The target is a winged helix-turn-helix transcriptional regulator from Thermoprotei.

Target sequence: MTNIHVIPTVNISKKSYQTKFNMPRRQTDKVFERKEQIIEFLKKYGELTTSRLIQLTGLSHSQIFYVLKLLEKENIIKEVKRGKIAYWKLVEAKEA

Starting nanobody, numbered sequentially along the chain: EVQLVESGGGLVQAGGSLRLSCVASGIIDDNDIMAWYRQPPGNERDWVATIEDDETMYADSVKGRFTVSRDNAKNTLYLQMNSLEPEDTATYYCWDFDEDIWGQGTLVTVSS

Nothing here is measured: all structures and all effects on binding are a model's predictions.

## Variant 1

F97M and D100S alter the binder's CDR3. Phe97 packs against target Val31, Gln63, Tyr66 and Val67, with a backbone hydrogen bond to Gln63, while Asp100 hydrogen-bonds to target Ser60 and touches Gln63. The pair gives a large predicted loss. No reliable pose emerges, and the cost of removing the ring cannot be separated from that of removing the carboxylate.

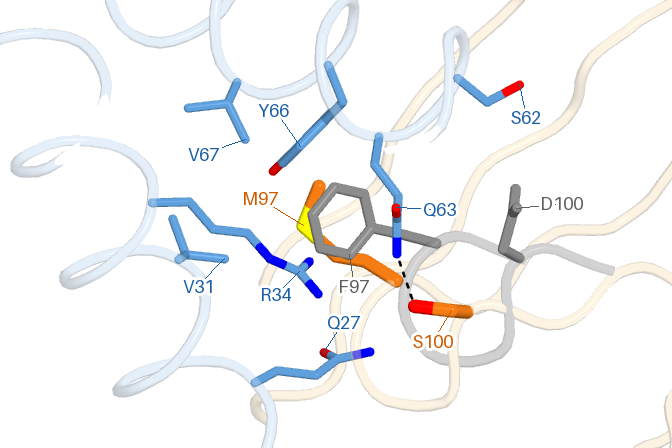
F97M and D100S near target Val31, Gln63, Tyr66 and Val67, with old side chains gray, new ones orange and target residues blue. The close-ups each come from a single predicted structure, whose polar contacts are dashed; a bond that most other predictions lack is treated as absent in the text.

## Variant 2

D100N replaces the binder's acidic partner for target Ser60 and Gln63 with an amide. Predicted binding is essentially unchanged, and the parent sequence stays. Asn100 keeps both contacts, although binder Asp98 loses its hydrogen bond to target Gln27. Hydrogen bonding therefore seems to matter more than charge at position 100.

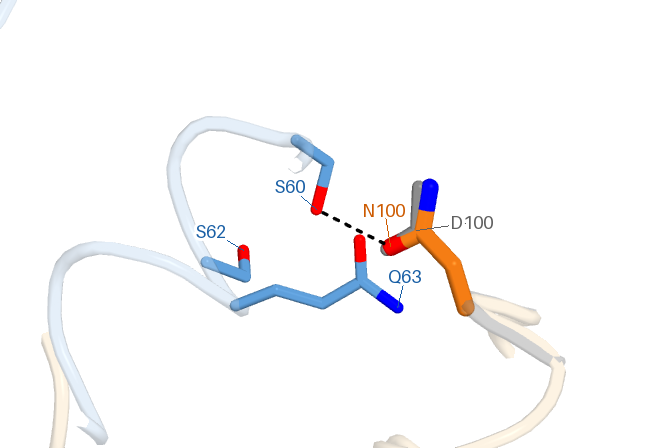
D100N beside target Ser60, Ser62 and Gln63, with the old binder overlaid on the new pose.

## Variant 3

I33T changes a CDR1 residue that rests on target Tyr66, and D100P replaces the CDR3 partner of target Ser60. Predicted binding is weaker. The variant cannot be placed with confidence. Threonine offers less nonpolar surface, and proline restricts the backbone and has no side-chain hydrogen bond to offer, so either could be responsible.

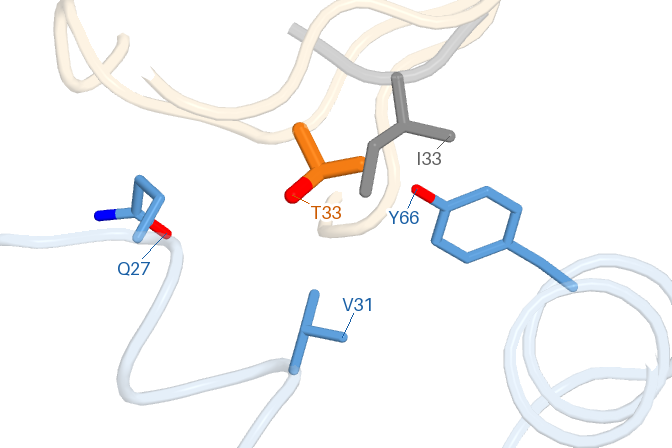
I33T near target Gln27, Val31 and Tyr66.

## Variant 4

I33F and F97V exchange aliphatic and aromatic character at two binder positions that both touch target Tyr66. The combination is predicted to be damaging. With no dependable pose, one can only infer that a ring added in CDR1 does not make up for one removed from CDR3.

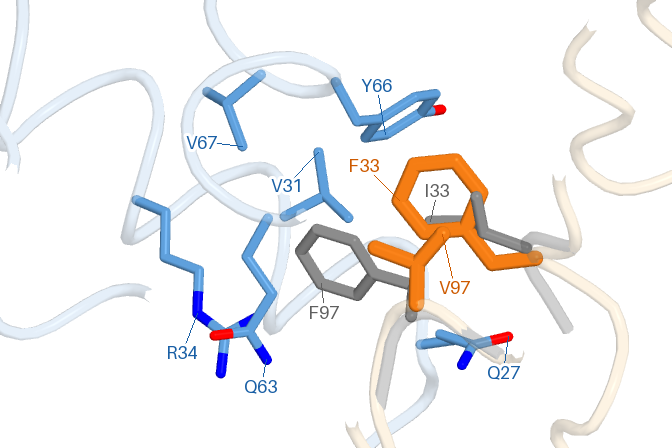
F97V and I33F overlaid on the parent pose, near target Val31, Gln63, Tyr66 and Val67.

## Variant 5

F97G removes the binder side chain that lies against target Val31, Gln63, Tyr66 and Val67. This single mutation brings a predicted loss and leaves the pose uncertain. Glycine would vacate a largely hydrophobic patch, and may also loosen the backbone that bonds to Gln63.

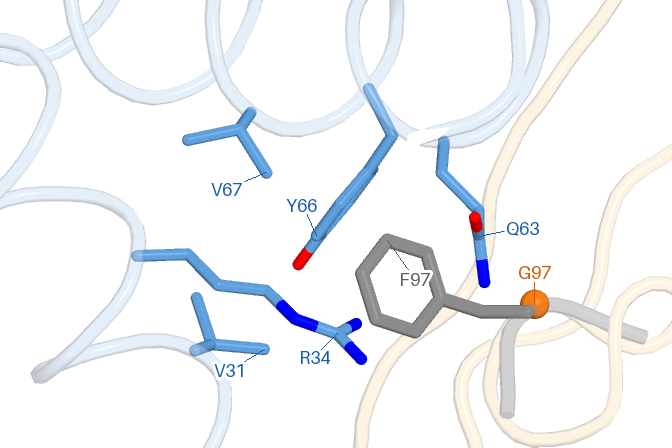
F97G overlaid on the parent pose, facing target Val31, Gln63, Tyr66 and Val67.

## Variant 6

E52Q neutralizes a CDR2 residue that hydrogen-bonds to target Tyr66. It comes with W95E in CDR3, where the tryptophan packs on target Ser62, Gln63 and Tyr66. Predicted binding is much weaker, and no convincing complex forms. Putting a charge in place of a broad ring is the more drastic change, though this pair does not isolate it.

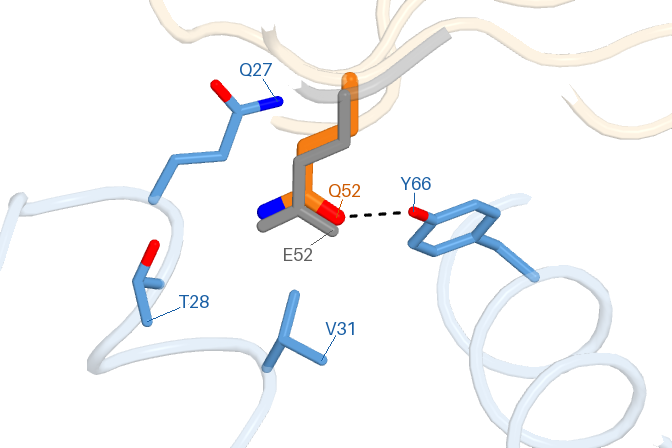
E52Q near target Gln27, Thr28, Val31 and Tyr66.

## Variant 7

W95Y substitutes a smaller aromatic for the binder tryptophan covering target Ser62, Gln63 and Tyr66. The result is a large predicted loss. No trustworthy pose is available, but aromatic character alone appears insufficient: this helical surface probably needs the size and shape of the indole.

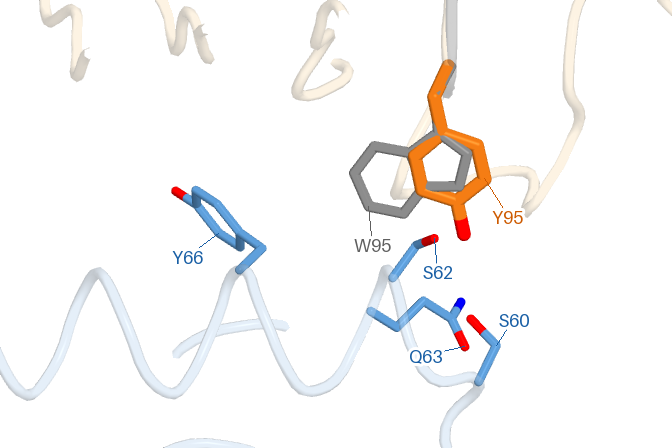
W95Y overlaid on the parent pose, beside target Ser62, Gln63 and Tyr66.

## Variant 8

F97I puts a branched aliphatic residue where the binder's ring meets target Val31, Gln63, Tyr66 and Val67. Predicted binding is reduced, and the placement becomes unreliable. Isoleucine is hydrophobic too, so the patch likely depends on the reach and flat face of phenylalanine.

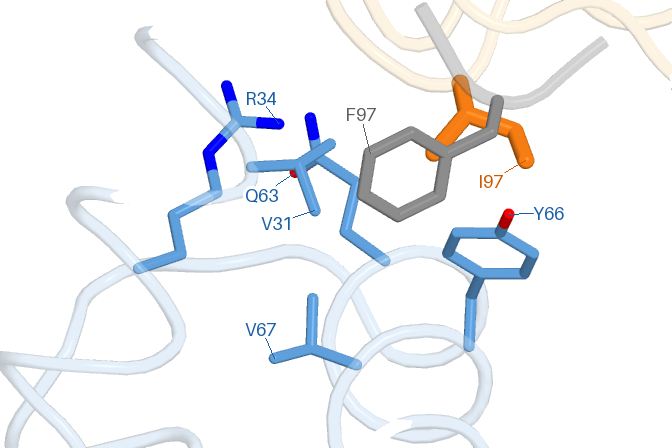
F97I facing target Val31, Gln63, Tyr66 and Val67.

## Variant 9

N31D adds a charge in CDR1, where Asn31 only grazes target Arg26, Gln27 and Thr28. F97L again replaces the ring against target Val31 and Tyr66. Together they are predicted to be damaging, with no well-defined pose. The loss matches every other replacement of Phe97 and says little about Asp31 itself.

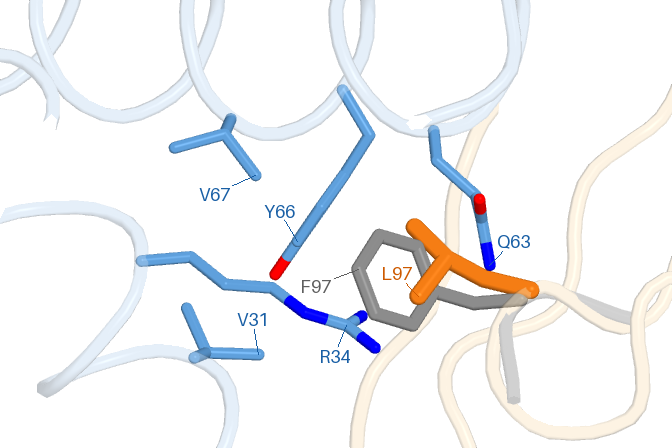
F97L overlaid on the parent pose, near target Val31, Gln63, Tyr66 and Val67.

## Variant 10

I33F and W95Y enlarge one binder contact with target Tyr66 and shrink another, which also covers Ser62 and Gln63. Predicted binding is weaker than for the parent sequence. The pose is again unresolved. The drop is less severe than with W95Y alone, but there are no reliable contacts to explain the difference.

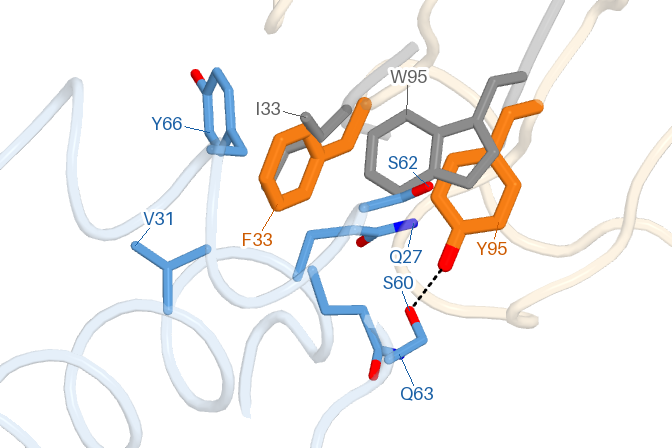
W95Y and I33F near target Val31, Ser62, Gln63 and Tyr66.

## Variant 11

I33E places an acid at the binder's nonpolar contact with target Tyr66. D98F replaces a CDR3 aspartate that hydrogen-bonds to target Gln27 and forms a salt bridge with Lys30. The outcome is a predicted loss, without a credible pose. A charge against the tyrosine ring or added bulk in the loop could each account for it.

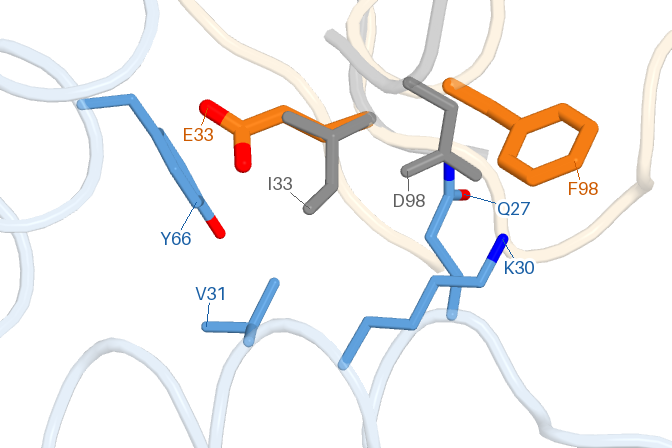
D98F and I33E overlaid on the parent pose, near target Gln27, Lys30 and Tyr66.

## Variant 12

E52I and E55V make two CDR2 acids hydrophobic. Glu52 hydrogen-bonds to target Tyr66, whereas Glu55 has no lasting target contact. Predicted binding is reduced, and the model settles on no firm pose. Position 52 may need a polar group, although Val55 could also disturb the loop.

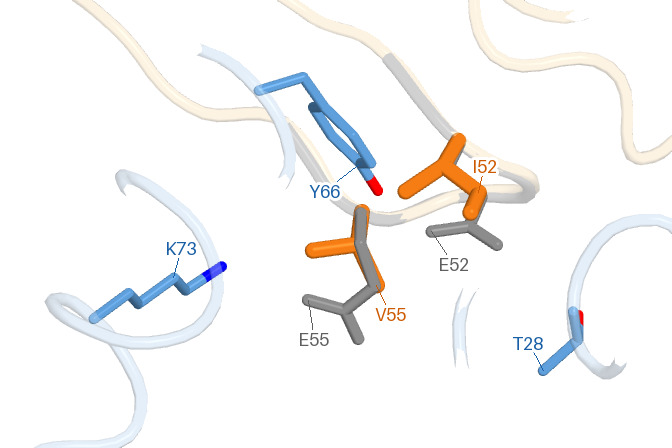
E52I and E55V overlaid on the parent pose, near target Thr28, Tyr66 and Lys73.

## Variant 13

E52Q turns the CDR2 partner of target Tyr66 into an amide, and E55D shortens the nearby acid that makes no steady contact. Predicted binding is improved, and this variant becomes the parent sequence. Gln52 keeps the bond to Tyr66, Asp55 stays clear of the target, and binder Asp98 loses its bond to target Gln27. These contacts do not explain the gain or assign it to either mutation. They do point to W95E as the likelier problem in variant 6.

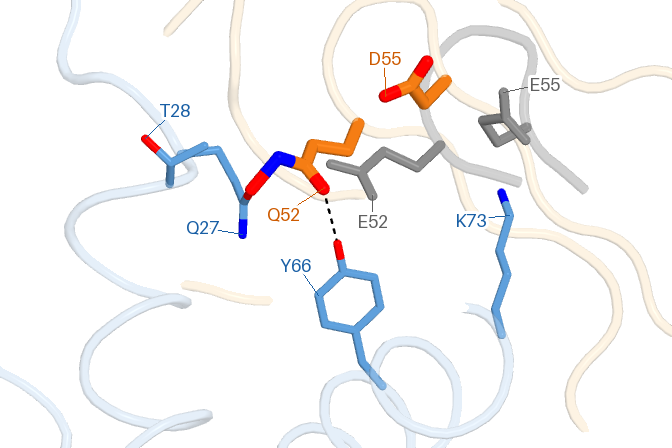
E52Q and E55D near target Thr28, Tyr66 and Lys73.

## Variant 14

D29N and D32A remove two CDR1 charges. In the new parent sequence, Asp29 brushes target Pro24 and Arg25, and Asp32 has no consistent contact. The pair is predicted to be tolerated, with no clear gain, and is not carried forward. Asn29 packs on and hydrogen-bonds to target Gln27, Ala32 makes no steady contact, and binder Met57 reaches target Lys69. Added contacts evidently need not strengthen predicted binding.

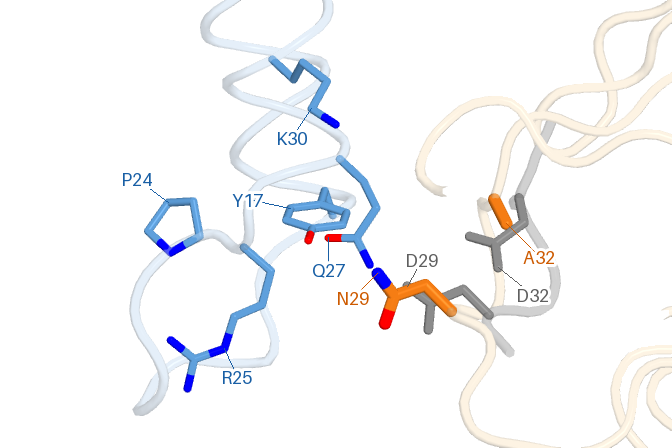
D29N and D32A near target Pro24, Arg25, Gln27 and Lys30.

## Variant 15

D29E lengthens the binder acid that skims target Pro24 and Arg25, and I33W enlarges the residue now packed on target Gln27 and Tyr66. Predicted binding is weaker. Binder Glu29 has no stable contact, while Trp33 hydrogen-bonds to the target's Asp29 and packs on Val31, Tyr66 and Leu70.

The pose shifts, however. Binder Thr50 and Trp95 gain contacts with target Tyr66, but Gln52 and Met57 lose theirs, and framework Trp47 leaves target Phe65. The bulky indole may make its contacts by displacing the rest of the interface.

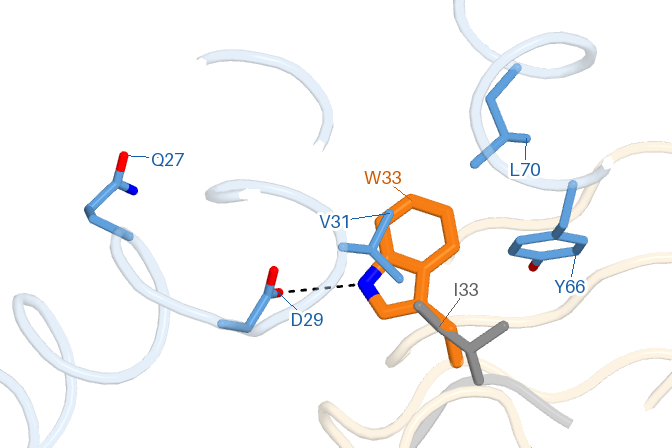
I33W among target Gln27, Asp29, Val31, Tyr66 and Leu70.

## Variant 16

D98G and E99P remove adjacent CDR3 acids. Asp98 forms a salt bridge with target Lys30, and Glu99 has no persistent contact. The pair yields a large predicted gain and enters the parent sequence. Gly98 and Pro99 themselves touch the target only lightly, around Gln27. Elsewhere, binder Asn31 gains a hydrogen bond to target Arg26, Asp96 gains one to Gln27, and Met57 packs on Leu70, while Gln52 loses its bond to Tyr66.

Glycine's backbone freedom and proline's rigidity may favor a turn that seats the binder better, which bulky Phe98 might not allow. Neither mutation is tested alone.

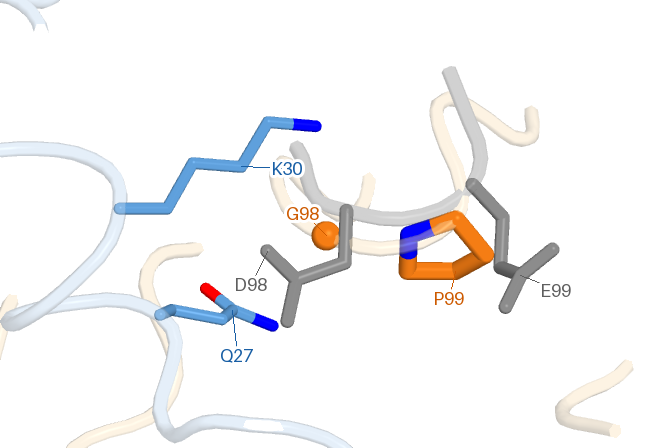
D98G and E99P beside target Gln27 and Lys30.

## Variant 17

N31D is made alone in CDR1, where Asn31 now packs on and hydrogen-bonds to target Arg26. The mutation is predicted to be advantageous and is kept. Asp31 packs on target Arg26 and Gln27 and hydrogen-bonds to the backbone of Gln27 and Thr28, while binder Asp32 and the Ile33 backbone give up bonds to Gln27. A carboxylate probably suits the backbone amides at the start of this helix, next to a positive arginine. In variant 9, any such benefit may be masked by F97L or missing because CDR3 differs.

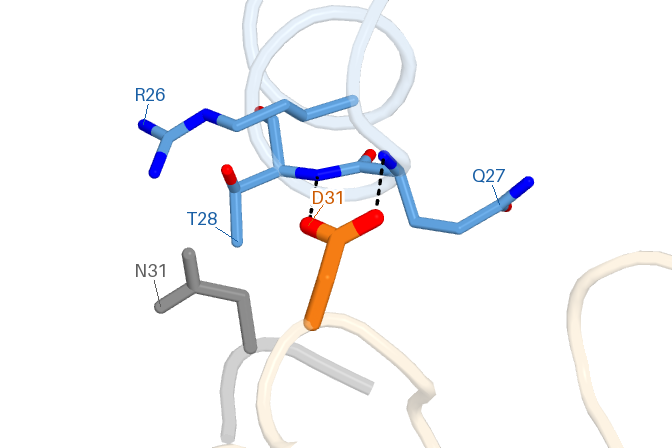
N31D beside target Arg26, Gln27 and Thr28.

## What the target favors

The best design is variant 17, which carries N31D, E52Q, E55D, D98G and E99P. Its predicted binding is much stronger than that of the starting nanobody, and its interface is modelled with confidence.

Final sequence: EVQLVESGGGLVQAGGSLRLSCVASGIIDDDDIMAWYRQPPGNERDWVATIQDDDTMYADSVKGRFTVSRDNAKNTLYLQMNSLEPEDTATYYCWDFGPDIWGQGTLVTVSS

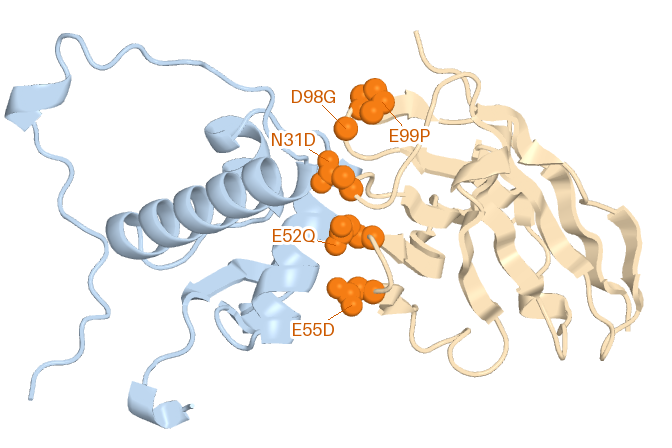
The final complex, with the target pale blue, the binder pale orange and side chains that differ from the start as orange spheres.

The predictions favor a binder that covers the target helix from Ser62 to Leu70, using phenylalanine at position 97 against Val31, Gln63, Tyr66 and Val67, and tryptophan at 95 against Ser62 and Gln63. Binder Ile33, Thr50 and Met57 surround target Tyr66, while framework Trp47 rests on Phe65 and Lys69, and Trp102 on Ser62.

At the polar edges, the predictions favor aspartate at binder position 31 for the backbone of target Gln27 and Thr28, and a hydrogen-bonding side chain, aspartate or asparagine, at 100 for Ser60. Gln52 with Asp55 and Gly98 with Pro99 are supported only as pairs, and the salt bridge to target Lys30 appears dispensable.

The changes to avoid are smaller or aliphatic residues at 97 and replacement of Trp95, even by tyrosine. Replacing Ile33 or making positions 52 and 55 hydrophobic also accompanies weaker predicted binding, though only in combined mutations.